Mutational analysis of a minibinder against a VapC family toxin

The target was a type II toxin-antitoxin system VapC family toxin from Oscillatoriales, or possibly one domain of it: MQALLDTNAFLFWTTNDLKLSSAARNLISNRQNEIFFSIVSAWEIVIKAQISKLSLPDSPEIYIPSRVSYYGFTPLEITMKDVLQIWHLETHHNDPFDRLLIAQAIVNNLPIITADSKFYLYDVTVIW

The starting design was an 81-residue helical minibinder: QQPDSAERDAQISRVIELGLESEDDEDGLDYLAAAFNRAVGNRALARYKRERLFDEIGDRREAVRLFARAVEALLEERERQ

A model of the two together, with the target as the first chain:
Amino acid sequence: MQALLDTNAFLFWTTNDLKLSSAARNLISNRQNEIFFSIVSAWEIVIKAQISKLSLPDSPEIYIPSRVSYYGFTPLEITMKDVLQIWHLETHHNDPFDRLLIAQAIVNNLPIITADSKFYLYDVTVIW
Amino acid sequence: QQPDSAERDAQISRVIELGLESEDDEDGLDYLAAAFNRAVGNRALARYKRERLFDEIGDRREAVRLFARAVEALLEERERQ
Repeated sequence: MQALLDTNAFLFWTTNDLKLSSAARNLISNRQNEIFFSIVSAWEIVIKAQISKLSLPDSPEIYIPSRVSYYGFTPLEITMKDVLQIWHLETHHNDPFDRLLIAQAIVNNLPIITADSKFYLYDVTVIW
Repeated sequence: QQPDSAERDAQISRVIELGLESEDDEDGLDYLAAAFNRAVGNRALARYKRERLFDEIGDRREAVRLFARAVEALLEERERQ
């Protein structure tokens, strides 16, 4: 099974946070699944760390690649098709990071692992 | 991966619950329009039904309840086919 992490799901997993649901934990821990990590989430983490809204044990340039590699997550790049898909999204979110993640999930036909119930407002499968 | 029919119906049922649980009736109607669209695959019709119920009923909480019943009836009709 293939799935896309949202930013918070990545952080909950890599910090062993109990806020990660049982379903999300079981999905991510199963090595037969392909778990995607978007560079959109990397960008969000870098910004939040720079403005002191997120504290990490290492700098993002160490933390992100090391955890992506260690857990075997597949990096998901942003394409022109992903960006143009945002044009078709209804306005339920103002956060550009969330809107681009949703667009990627639609374009790649991926379920998304997120605790944010507003993701249900879009044509995506939500796992939590 | 696309969810199977049972998993898709579970997603729709979850969205109905979110609509009924919403404290803000406008948010509740948004969730129910999303549930309708998931069930029917017609976003324009879902939006039209949301707006018409809001205009006709005048009581936003009752409009939410009526919309939920409509989506539930669509799910029941699908099971009978």

The site comprised a helical patch of the target bearing S117, Y120 and L121, the loop from Y122 to V124, and the strand from T125 to I127, with E90 and H92 nearby. Binder helix 1 lay against the patch and strand, helix 2 met the patch and loop, and helix 3 reached target E90. All structures and binding outcomes were computed, not measured.

1. The first round applied D27N/R38A/R43M to the starting design. Binder D27 had grazed target K118, R43 had rested on target E90, and R38, in helix 2, had hydrogen-bonded to the target backbone at Y120, Y122 and V124. In short, predicted binding was far worse, and the starting design was retained. No reliable pose emerged. Alanine cannot replace arginine's hydrogen bonds, a plausible cause that this round did not isolate.

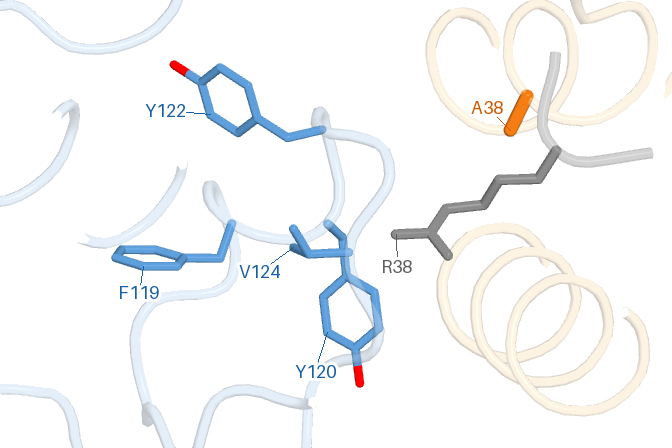
R38A laid onto the earlier pose near target F119, Y120, Y122 and V124, with the old side chain gray, the new one orange and target residues blue. Here and below, any dashes link polar atoms that lie close in one sampled model; the text follows the consensus of the predictions, so the two can differ.

2. D30M replaced a helix 2 aspartate that had lightly touched target H92 and L121. It rendered the binder neither more nor less potent in predicted binding and was dropped. Methionine made the same marginal contacts, suggesting that little of its hydrophobic surface was buried.

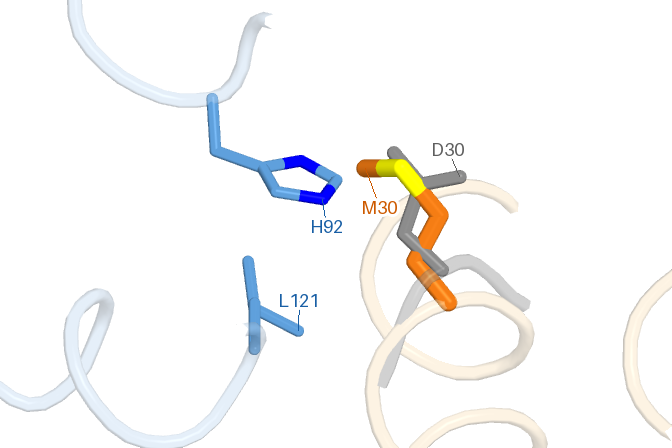
D30M beside target H92 and L121.

3. E7L/Q11N/L66R altered helices 1 and 4. Binder Q11 had lain against target T125 and hydrogen-bonded to the V126 backbone, while E7 and L66 had lacked stable target contacts. The mutations were predicted to improve binding and were carried forward. L7 packed against target T125 and I127, N11 kept the backbone bond while contacting target Y120 and V126, and R66 made no lasting contact. Leucine may have helped by covering nonpolar surface on the strand, although the credit could not be apportioned.

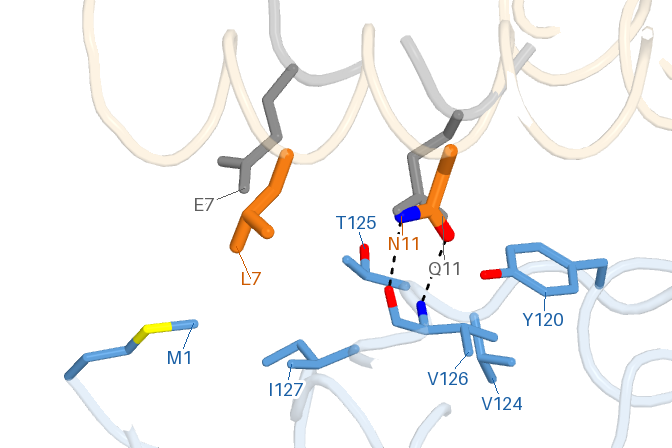
Q11N and E7L near target Y120, T125, V126 and I127.

4. R14M/R38E replaced two binder arginines that had leaned on target Y120, with R38 also supplying hydrogen bonds to the target backbone. In the modelled complex, the variant bound far less favorably than the running best and was discarded. It could not be placed with confidence. Glutamate cannot donate hydrogen bonds to backbone carbonyls, which may explain the loss, though R14M could have contributed.

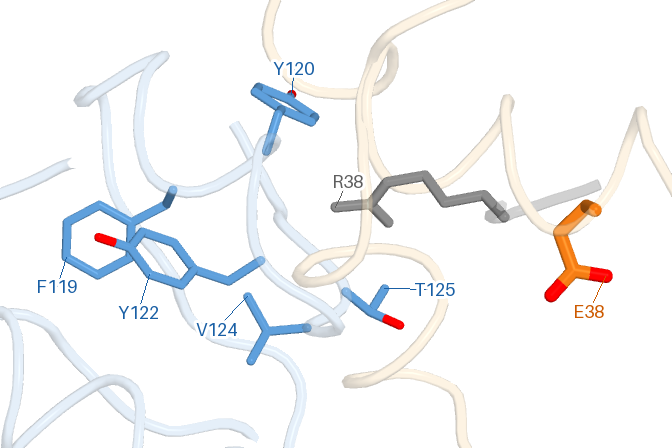
R38E laid onto the earlier pose near target Y120, Y122 and V124.

5. V15S/D27E changed a helix 1 valine that had packed against target Y120 and a helix 2 aspartate that by then had no steady partner. With both present, the binder's hold was predicted to tighten, and the variant became the running best. S15 only brushed target Y120, as E27 did target K118. Elsewhere, binder D30 gained contact with target H92 and binder Y31 with target Y120, while binder N37 lost a hydrogen bond to target D123. The benefit may therefore have come from a subtle resettling of helix 2.

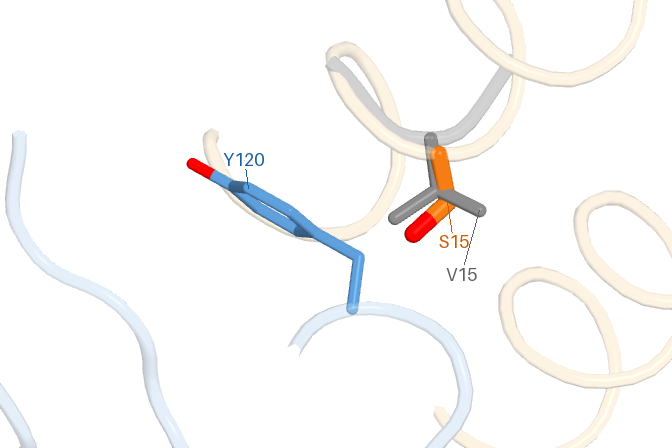
V15S beside target Y120.

6. D4S altered a residue in the binder's N-terminal loop that had made no sustained target contact. With this mutation made, binding was expected to improve, and the serine was kept. It did not engage the target either, so the contacts left the gain unexplained.

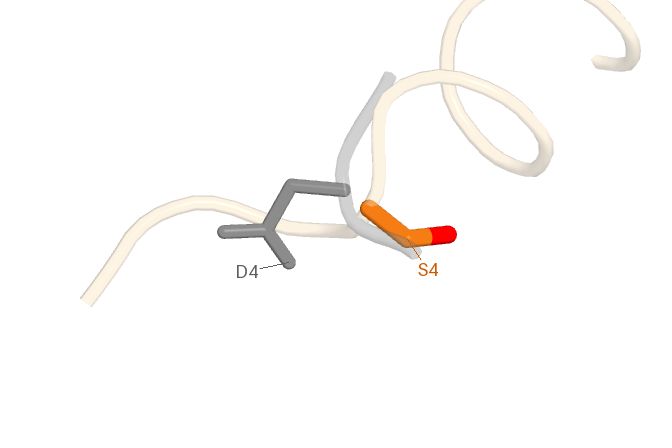
D4S, with no target residue close enough to be drawn.

7. L18F/A34K/R38E changed helices 1 and 2. Binder L18 had covered target S117 and Y120, A34 had sat against target L121, and R38 had bonded to the target backbone. In brief, predicted binding was much worse, and the set was rejected. F18 kept leucine's partners, while K34 contacted target Y122 and bonded to its backbone. E38 lost arginine's bonds and lay near the negatively charged target D123. Binder R43 gained a salt bridge to that aspartate, and binder D30 left target H92. Lost hydrogen bonds and repulsion at position 38 were plausible causes, though not separable from the other changes.

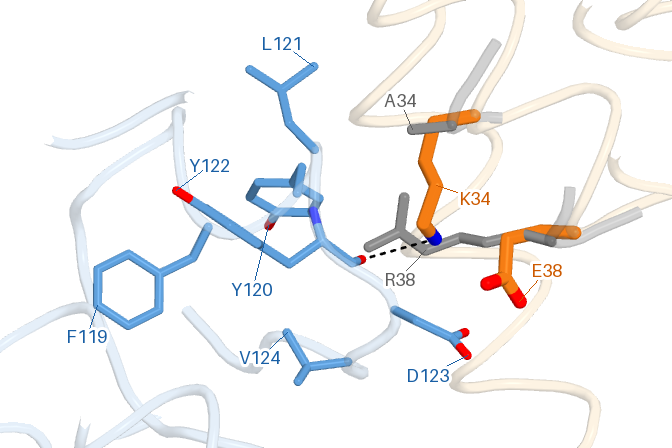
A34K and R38E near target Y120, L121, Y122, D123 and V124.

8. I12V shortened a helix 1 residue with no stable target contact. It rendered the binder less potent in predicted binding and was not kept. V12 likewise found no partner, and although binder R43 gained a salt bridge to target D123, the contacts did not explain the decline. The smaller side chain may have supported the binder's own fold less well.

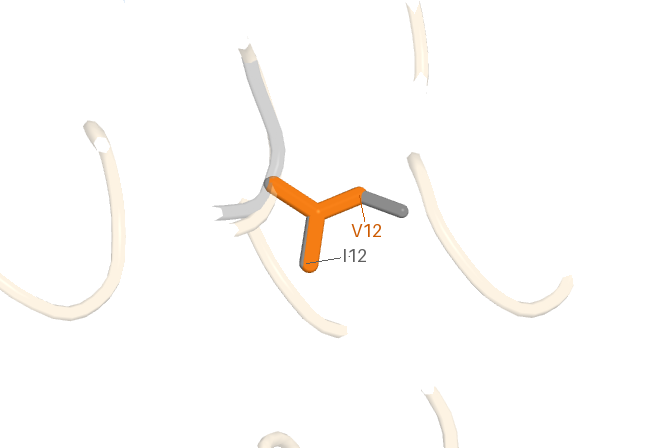
I12V, with no target residue near enough to be shown.

9. Q1D/R38K/R43E involved the N-terminus and helices 2 and 3. Binder Q1 had skimmed target N109, R43 had grazed target H88, E90 and D123, and R38 had held the target backbone. The set made no appreciable difference to computed binding, and the running best stood. K38 bonded to the backbone of target Y120 and V124, though not Y122. D1 brushed target Q2 and N109, E43 approached the like-charged target E90, and binder R8 gained a salt bridge to target D123. Lysine, also a long cationic donor, apparently preserved much of arginine's role.

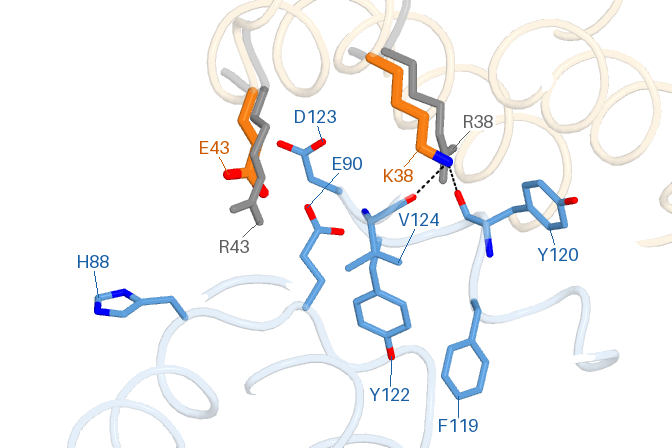
R38K and R43E near target H88, E90, Y120, Y122, D123 and V124.

10. N11G/E27H/Y31F came next. Binder N11 had contacted target Y120, T125 and V126, bonding to the V126 backbone, and E27 had grazed target K118. Binder Y31, in helix 2, had bonded to the target S117 backbone and nestled against S117, Y120 and L121. The modelled variant bound far less favorably than the running best and was set aside. Its pose was uncertain. Loss of the tyrosine hydroxyl, loss of the asparagine amide or glycine's weakening of the helix could each have mattered.

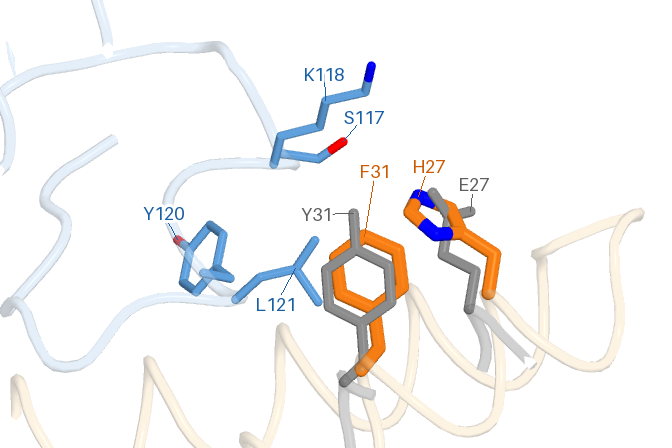
Y31F and E27H near target S117, K118, Y120 and L121.

11. L7I/Y31N changed the leucine lying on target T125 and I127 and the tyrosine spanning the target's helical patch. With this pair present, the binder's hold was expected to loosen greatly, and neither mutation was retained. No dependable pose was obtained. Asparagine was probably too short and polar to replace the ring, although an effect of isoleucine could not be excluded.

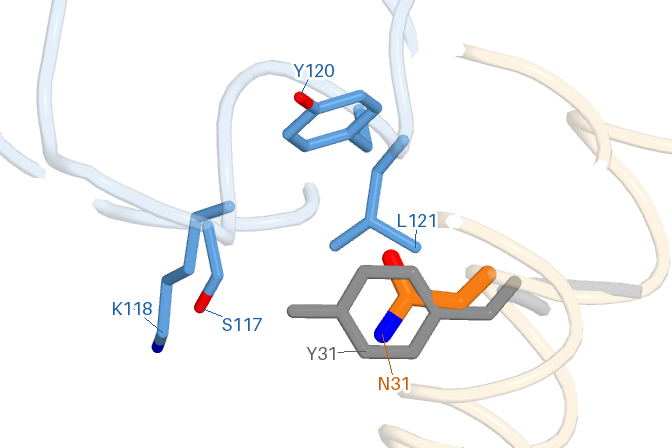
Y31N laid onto the earlier pose near target S117, K118, Y120 and L121.

12. Y48E/L53Y/A70E altered residues in helices 3 and 4 that had no persistent target contacts. Once these mutations were made, binding was predicted to improve, and all were carried forward. The new residues also lacked such contacts. An effect on the binder's fold or overall charge was conceivable, but the interface offered no explanation.

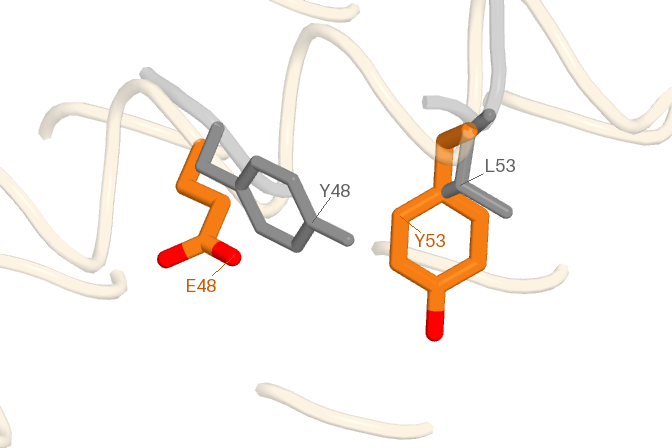
Y48E and L53Y, with no target residue close enough to be drawn.

13. P3M/S13E replaced a loop proline resting on target T125 and a helix 1 serine without a steady partner. In short, predicted binding was about the same, and the pair was dropped. Neither new residue engaged the target, suggesting that the proline contact contributed little.

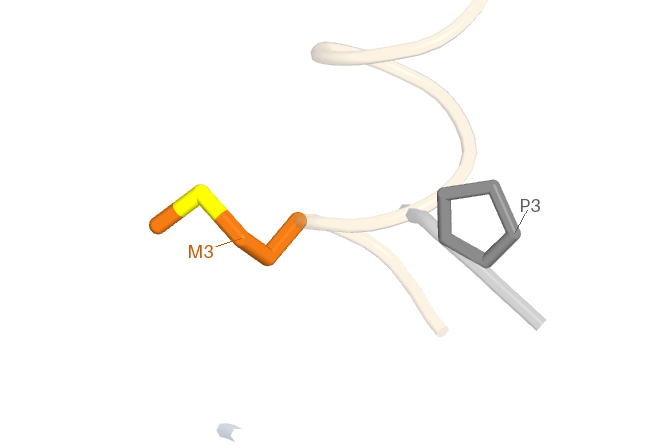
P3M, with the old binder laid onto the new pose and no target residue near enough to be shown.

14. L18I/Y31K/A34S changed residues facing the target's helical patch. Binder L18 had contacted target S117 and Y120, A34 had met target L121, and Y31 had covered target Y120 and L121 while bonding to the S117 backbone. The mutations rendered the binder far less potent in predicted binding and were rejected. The pose could not be trusted. Charged or polar replacements presumably suited this largely nonpolar surface poorly, though no mutation was tested alone.

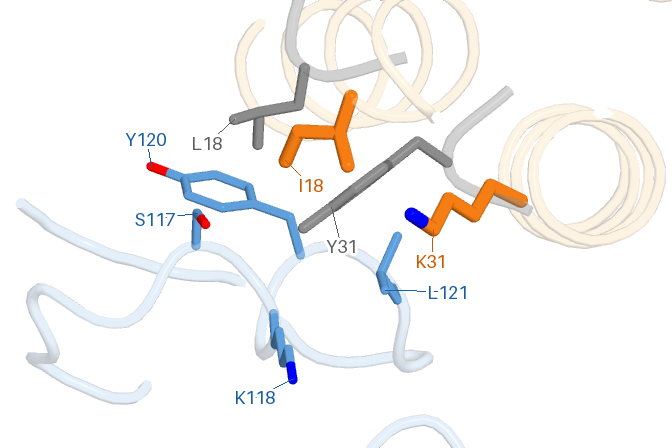
Y31K and L18I near target S117, K118, Y120 and L121.

15. Q2P/D9A/G19A altered the N-terminal loop and helix 1, where, of these residues, only binder Q2 had touched the target, lightly at N109. The set made essentially no difference to modelled binding and was not adopted. P2 kept that glancing contact and neither alanine gained one, consistent with peripheral roles.

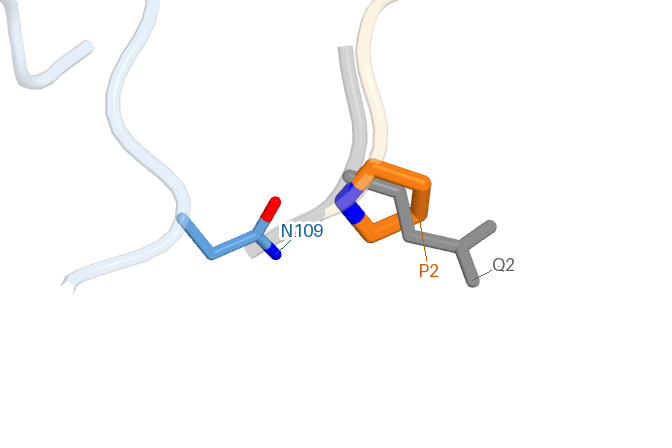
Q2P beside target N109.

16. N11Y/E27L/A34F changed helices 1 and 2. Binder N11 had contacted target Y120 and T125 and bonded to the V126 backbone, E27 had skimmed target K118 and L121, and A34 had abutted target L121. In the computed complex, the variant bound far less favorably than the running best, which was retained. No convincing pose was found. Aromatic rings may have crowded positions previously filled by small residues.

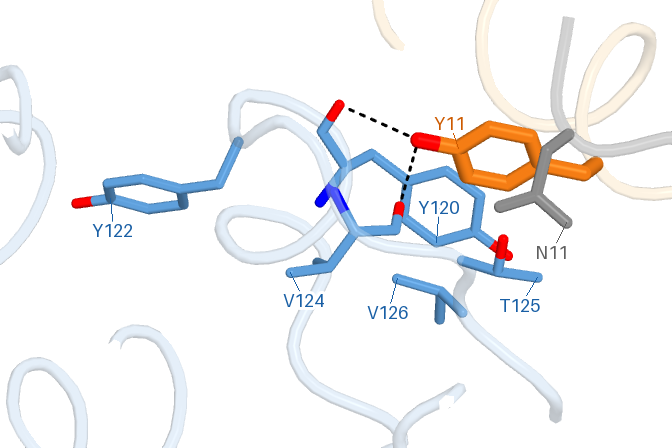
N11Y near target Y120, Y122, V124, T125 and V126.

The best design arose in round 12, carried D4S/E7L/Q11N/V15S/D27E/Y48E/L53Y/L66R/A70E, and was predicted to bind far better than the starting design, with a confidently modelled interface: QQPSSALRDANISRSIELGLESEDDEEGLDYLAAAFNRAVGNRALAREKRERYFDEIGDRREAVRRFAREVEALLEERERQ

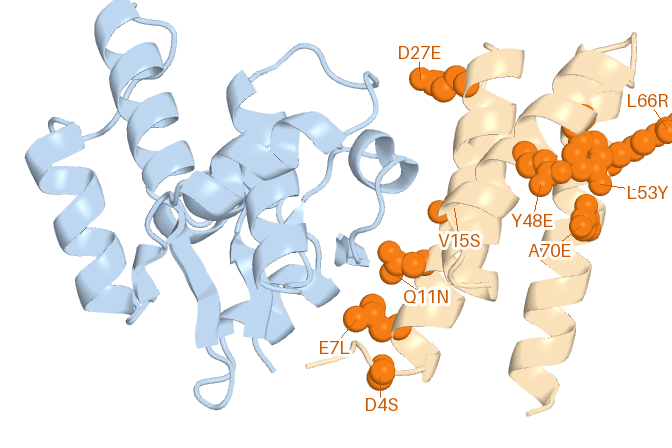
The final complex, with the target pale blue, the binder pale orange and side chains that differ from the start as orange spheres.

Overall, the predictions favored a binder that hydrogen-bonded to exposed target backbone while covering target Y120 and L121. Binder position 38 suited a long cationic donor, arginine or apparently lysine. Position 31 suited tyrosine, whose ring covered the patch while its hydroxyl reached target S117, and position 11 suited an amide directed at the target V126 backbone. Around these, binder L7 covered the strand, R14 and L18 lay against target Y120, the small A34 fitted against target L121, and R47 paired with target E90.

The predictions disfavored variants carrying alanine or glutamate at binder position 38, phenylalanine, asparagine or lysine at 31, glycine or tyrosine at 11, or larger or polar residues at 34, although each was tested only alongside other mutations. They also favored serine over aspartate at 4 and isoleucine over valine at 12, indicating that residues without direct target contacts could still matter.